# A minibinder against a Pseudoclavibacter PKD domain-containing protein

The starting design was a 63-residue minibinder with one helix and three strands, set against a PKD domain-containing protein from an unclassified Pseudoclavibacter.

Target sequence: MSSLLTPVLCRPCGGGGGGARLTAPAPPRSFTVSDVLTLAPASVSLMAEPSTWSIVGSHTNFFTTATKHTASGTVLGYPVTATFTPVSYRWDSGDGTTRETTTPGASWAALGQEDFTATATSHVYREKATVQASVTVVYTASVTLANGTSIPVTGTLDRASAAVAIELFTADTVITVGDCSEHPQQPRC

Starting binder: MSEFEEMYEKFSKLELKKYGFNPDDYIFSAEPEIDPKKGRVIYAYLDKKNKNGKIIQTIRIDL

In silico complex, binder last:
Amino acid sequence: MSSLLTPVLCRPCGGGGGGARLTAPAPPRSFTVSDVLTLAPASVSLMAEPSTWSIVGSHTNFFTTATKHTASGTVLGYPVTATFTPVSYRWDSGDGTTRETTTPGASWAALGQEDFTATATSHVYREKATVQASVTVVYTASVTLANGTSIPVTGTLDRASAAVAIELFTADTVITVGDCSEHPQQPRC
Amino acid sequence: MSEFEEMYEKFSKLELKKYGFNPDDYIFSAEPEIDPKKGRVIYAYLDKKNKNGKIIQTIRIDL
Repeated sequence: MSSLLTPVLCRPCGGGGGGARLTAPAPPRSFTVSDVLTLAPASVSLMAEPSTWSIVGSHTNFFTTATKHTASGTVLGYPVTATFTPVSYRWDSGDGTTRETTTPGASWAALGQEDFTATATSHVYREKATVQASVTVVYTASVTLANGTSIPVTGTLDRASAAVAIELFTADTVITVGDCSEHPQQPRC
Repeated sequence: MSEFEEMYEKFSKLELKKYGFNPDDYIFSAEPEIDPKKGRVIYAYLDKKNKNGKIIQTIRIDL
């Protein structure tokens, strides 16, 4: 029997026992960020120290608590678990200054630093104003199928925080020399 | 104490150090005032007292 010349190669038509059936398409070699948006990575917040105000010429400390996390759902018909990993942070200070870091920052206390000192994510304002500050967290993603297979996601995904209003003050120092007998008109005398 | 008052005290004491004063010699208070130009304000007062408890020096910081 010439197997190369027989309908055996046409096995839906020549299949003996169990005719050919259409199987589900294989999963793609990669997903795009559009494909995983339906899983909605967690929202992000801008944290500030001080929280609603700061002082011109002093450091204002910004940080965010964005973390690596997972979400489960269906992507292109496949039940999946997506893993979202923060990889960079874009800080908008609200005064025309933007900055990018690879750290989410931390509070001064968590850093073991004194308040009003510089951090990797701090900013110094130069003018009295009220500003709207925010952070954008840039994520990469990967997808794990039900069988444990990992499928990469091409591209990155941005999550912007809500804006935080910060009222900026100019501090004026009035330094007293001597005591109340020398300067009787100063406050508190 | 509110976050504002705590941070204002810390800022005020850093200002003292910047000008060469020892912050431990001063007692912080925040007082509402009427400024002739600015209207209602809250001033930080940093008072140094002698051994009898009398104020001998005051430093004011305005926001």

The binder's helix laid F4, M7, F11 and L14 on a hydrophobic surface that included target W53, I55 and F116. Its third strand ran along target residues D172 to T176, joined by backbone hydrogen bonds, while binder E31, Y45 and D47 gathered around target R188.

All structures and binding effects described here were computed, and none was tested experimentally. Each variant was compared with the reference, meaning the best design up to that point.

## Beside the target's strand

Relative to the reference, E15D seemed in the models to strongly disfavor complex formation. Helix residue E15 had hydrogen-bonded to target T173. The shorter aspartate may have been unable to reach, but the variant could not be placed reliably on the target, so the cause remained uncertain.

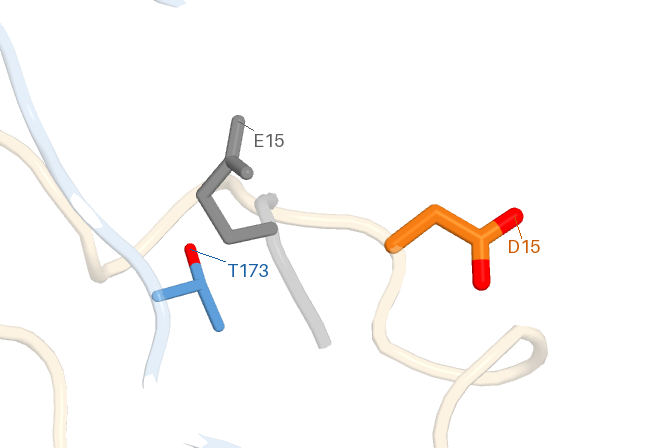
E15D overlaid on the earlier design's pose near target T173, with the old side chain gray, the new one orange and the target blue. Throughout, dashed lines are the polar contacts of just the one model drawn; the description keeps to bonds found in a majority of the models.

Basically, D62S pushed predicted binding upward, and this variant became the reference. On the third strand, serine kept aspartate's backbone hydrogen bond to target D172. That unchanged contact did not explain the gain, though removing a negative charge near D172 plausibly eased repulsion.

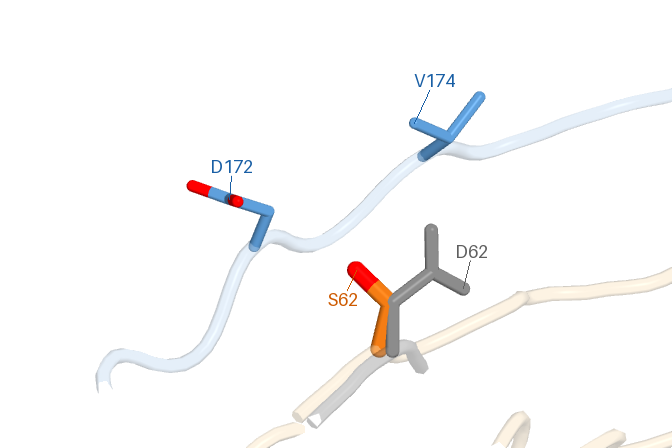
D62S with target D172 and V174.

The E15W variant's affinity was estimated to be lower than that of the reference. E15 by now only grazed target T173, whereas tryptophan packed against it. Elsewhere, binder Q57 gained packing on target I175, but binder F21 lost it, and binder E3 and D47 also lost contacts. The bulky ring may have disturbed the wider fit.

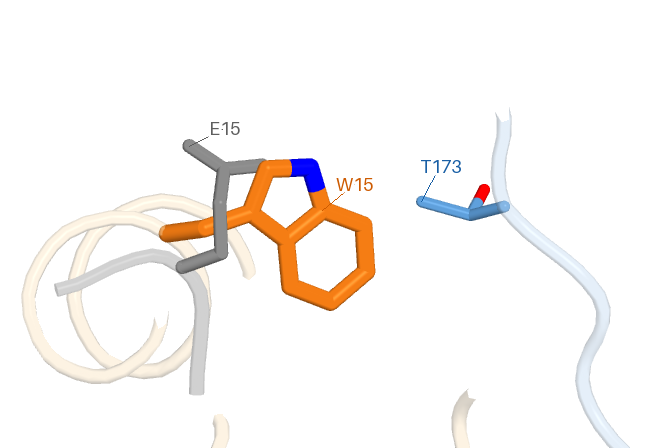
E15W with target T173.

## The helix and the flanking strands

M7Q with L63I appeared to leave modeled complex formation unaffected. Helix residue M7 had nestled among target P50, W53, W108, D115 and F116. Glutamine reached only P50 and W53, but hydrogen-bonded to the latter. At the binder's C-terminus, isoleucine traded target I55 for W53 while keeping F169 and A171. New polar contacts may have offset the lost packing, and neither substitution was kept.

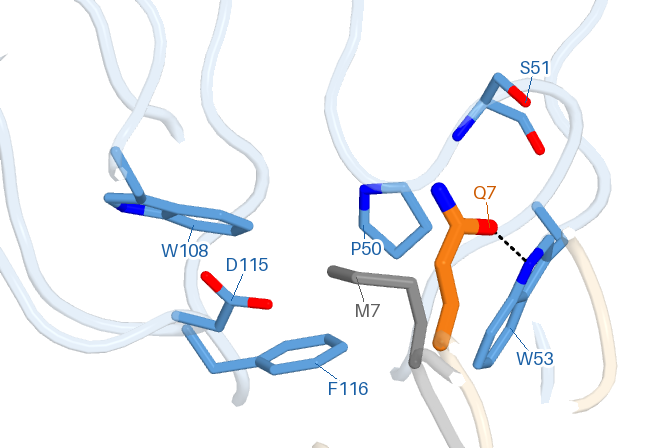
M7Q with target P50, S51, W53, W108, D115 and F116.

Together, E9Q and S29T pushed predicted binding downward. Helix position 9 had no lasting target contact in either form, and position 29, on the first strand, only brushed target R188 before and after. The contacts did not explain the decline.

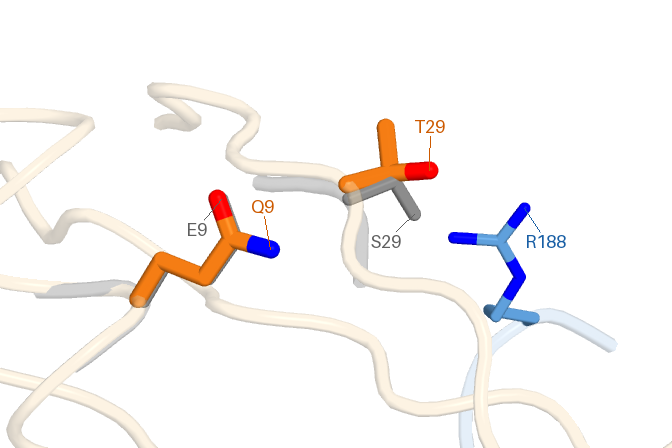
S29T and E9Q with target R188.

The affinity of the variant with Y8F and F11W was estimated to be higher, and it became the reference. Binder Y8 had scarcely met target W53, while F8 packed against target I55. One helical turn along, W11 kept phenylalanine's contacts with target I55, F116 and A171 and added a hydrogen bond to target S58. Tryptophan offers both a broad hydrophobic face and an NH donor, which probably suited this site, although neither substitution was tested alone.

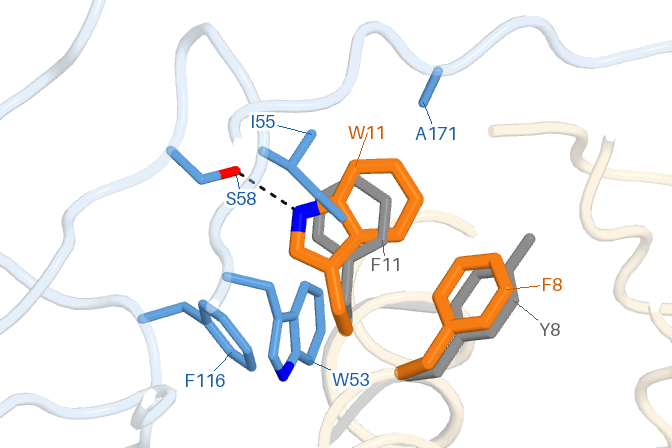
F11W and Y8F with target W53, I55, S58, F116 and A171.

Relative to this reference, E6K with S29T seemed to leave computed complex formation unchanged. Helix position 6 stayed free of steady target contacts, and threonine, like serine, merely grazed target R188. Binder E3 lost its hydrogen bonds to target S51 and W53 at no evident cost. The pair was not retained.

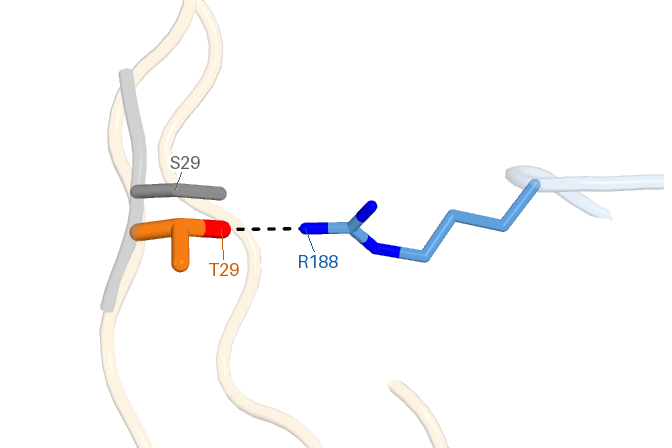
S29T with target R188.

K13E with S29T moved predicted binding essentially nowhere, so the reference stood. Reversing the charge at helix position 13 created no steady contact. Binder T29 now hydrogen-bonded to target R188, a reminder that an added bond need not improve a design.

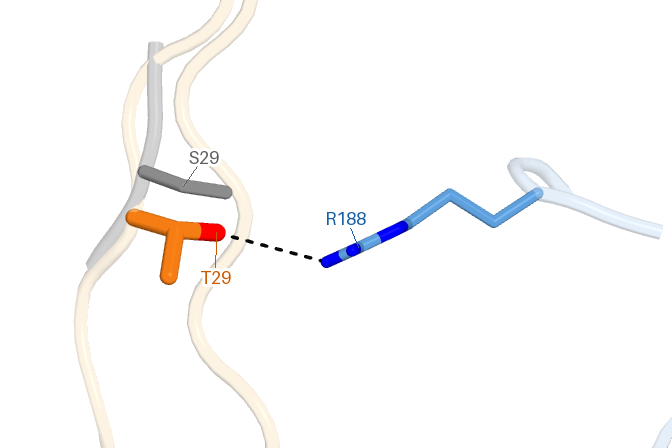
S29T beside target R188.

## Across the helix and sheet

The variant combining F4L, W11F, K54I and T58I had a far lower estimated affinity than the reference. On the helix, L4 still rested on target W53, and F11 kept its packing but lacked the bond to target S58. In the binder's loop, K54I removed a salt bridge to target D179. On the third strand, I58 lost threonine's backbone pairing with target T176, and the binder shifted its pose. Disrupted strand pairing may have mattered, but no single substitution could be blamed.

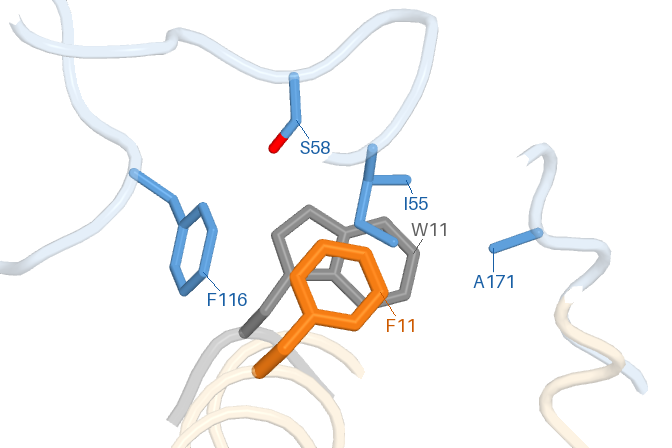
W11F with target I55, S58, F116 and A171.

K10M, W11Y, D47N and I56L together were predicted to disfavor complex formation. Helix residue M10 still touched target D115 but could not form lysine's salt bridge, and N47, on the second strand, gave up the bridge to target R188. Binder Y11 kept tryptophan's packing partners without bonding to target S58, while L56 preserved the third strand's backbone bond to target G178. Binder K54 also switched from target D179 to E182. The lost polar interactions were a plausible shared cause.

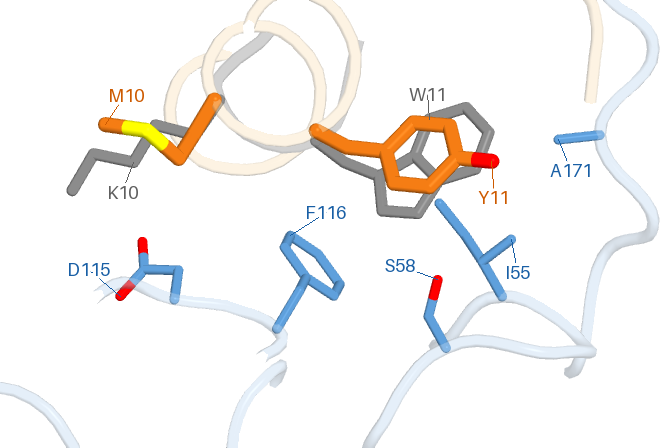
W11Y and K10M with target I55, S58, D115, F116 and A171.

On its own, E6K pushed predicted binding neither up nor down and was not adopted. Neither side chain engaged the target steadily. Binder E3 again lost its bonds to target S51 and W53, suggesting that they contributed little.

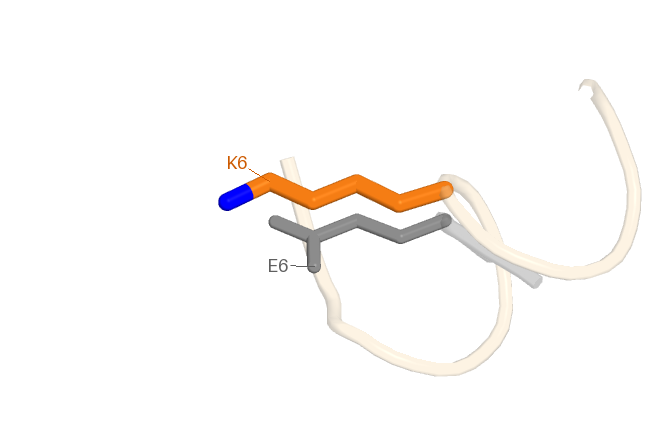
E6K, with no target residue near enough to draw.

The variant carrying E6K, E9K, K13E and P32A was estimated to have higher affinity, and it became the reference. None of these positions, on the helix or at 32 on the first strand, held a steady target contact before or after. Nearby, binder K10 moved its salt bridge from target D115 to E114 and gained packing on F116, while binder E3 again lost its bonds. Rearranged helix charges may have redirected K10, but any such effect was indirect.

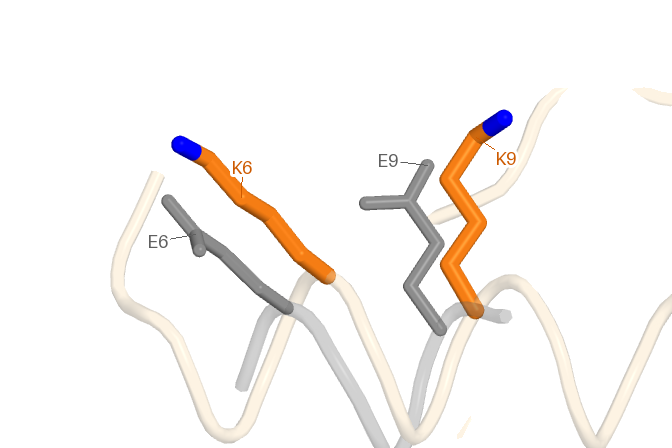
E6K and E9K, with no target residue near enough to draw.

## The third strand and its neighbors

Relative to the new reference, F4M, L14K, R40N and L63Y seemed to strongly disfavor the modeled complex. Binder M4 kept target W53 and added F169, while K14 put a charged residue against hydrophobic target F116. On the second strand, N40 lost arginine's salt bridge to target E167. Terminal Y63 retained target F169 but lost I55 and A171. Poorer hydrophobic fit and the missing bridge could each have contributed.

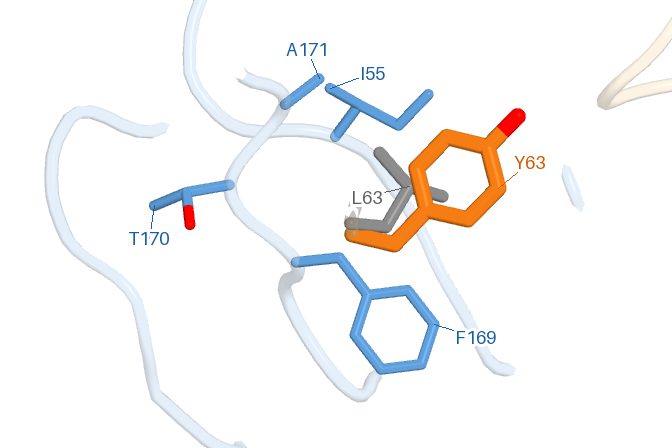
L63Y with target I55, F169, T170 and A171.

F8I, L14A, R40Q and L63I pushed predicted binding sharply downward. Binder I8 packed against target W53, which F8 had only skimmed, and A14 offered target F116 a smaller surface than leucine had. Binder Q40 lost the bridge to target E167, I63 lost target I55, and binder M7 withdrew from target D115 and F116. L63I had been tolerated alongside M7Q, hinting that the other substitutions or their combination mattered more.

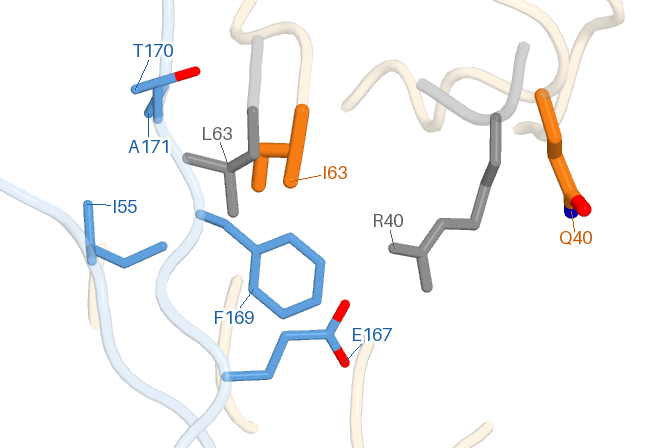
L63I and R40Q with target I55, E167, F169, T170 and A171.

The affinity of the variant with T58L and R60N was estimated to be far below that of the reference. These third-strand positions kept their backbone bonds to target T176 and V174, respectively. However, N60 lacked arginine's packing on target P187, and binder I42 and Q57 lost target F169 and I175, although binder Y19 picked up the latter. Backbone pairing alone was apparently insufficient.

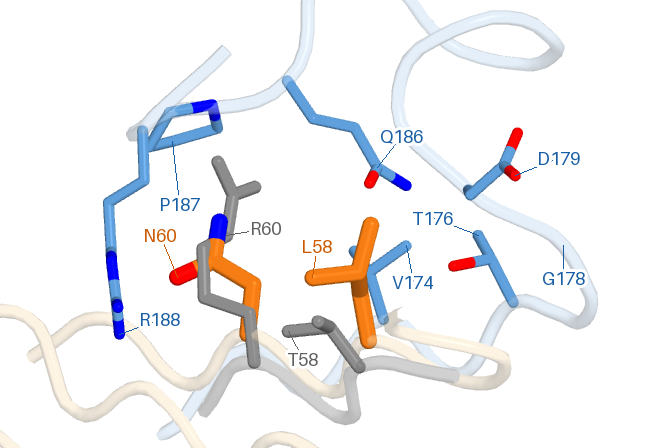
T58L and R60N with target V174, T176, G178, D179, Q186, P187 and R188.

## The whole interface

The best design carried E6K, Y8F, E9K, F11W, K13E, P32A and D62S. It was predicted to bind far better than the start, with a confidently modeled interface.

Final binder: MSEFEKMFKKWSELELKKYGFNPDDYIFSAEAEIDPKKGRVIYAYLDKKNKNGKIIQTIRISL

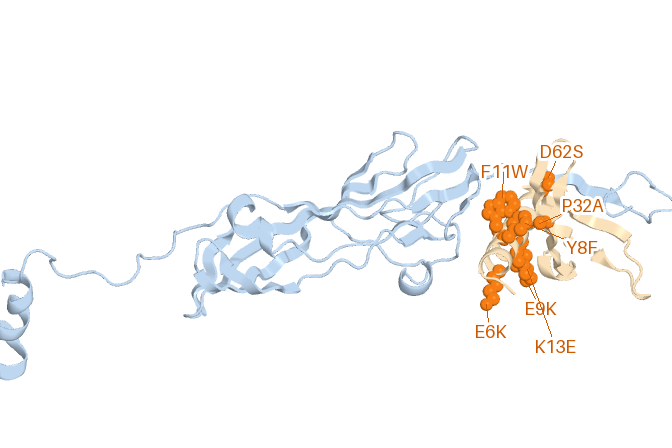
The final complex, with the target pale blue, the binder pale orange and side chains that differ from the start as orange spheres.

The predictions favored a hydrophobic helix face of F4, M7, W11 and L14 over target W53, I55 and F116. Tryptophan at 11, introduced with F8, also reached target S58. They favored a third strand paired with target D172 to G178, carrying T58, R60, a small neutral serine at 62 and an aliphatic residue at 63. Around this core, binder K10, R40, D47 and K54 met opposite charges at target E114, E167, R188 and D179, respectively.

The predictions argued against aspartate or tryptophan in place of binder E15. With less certainty about individual causes, they also disfavored combinations that neutralized those charged binder residues, made L14 small or charged, or replaced T58 with a larger hydrophobic side chain.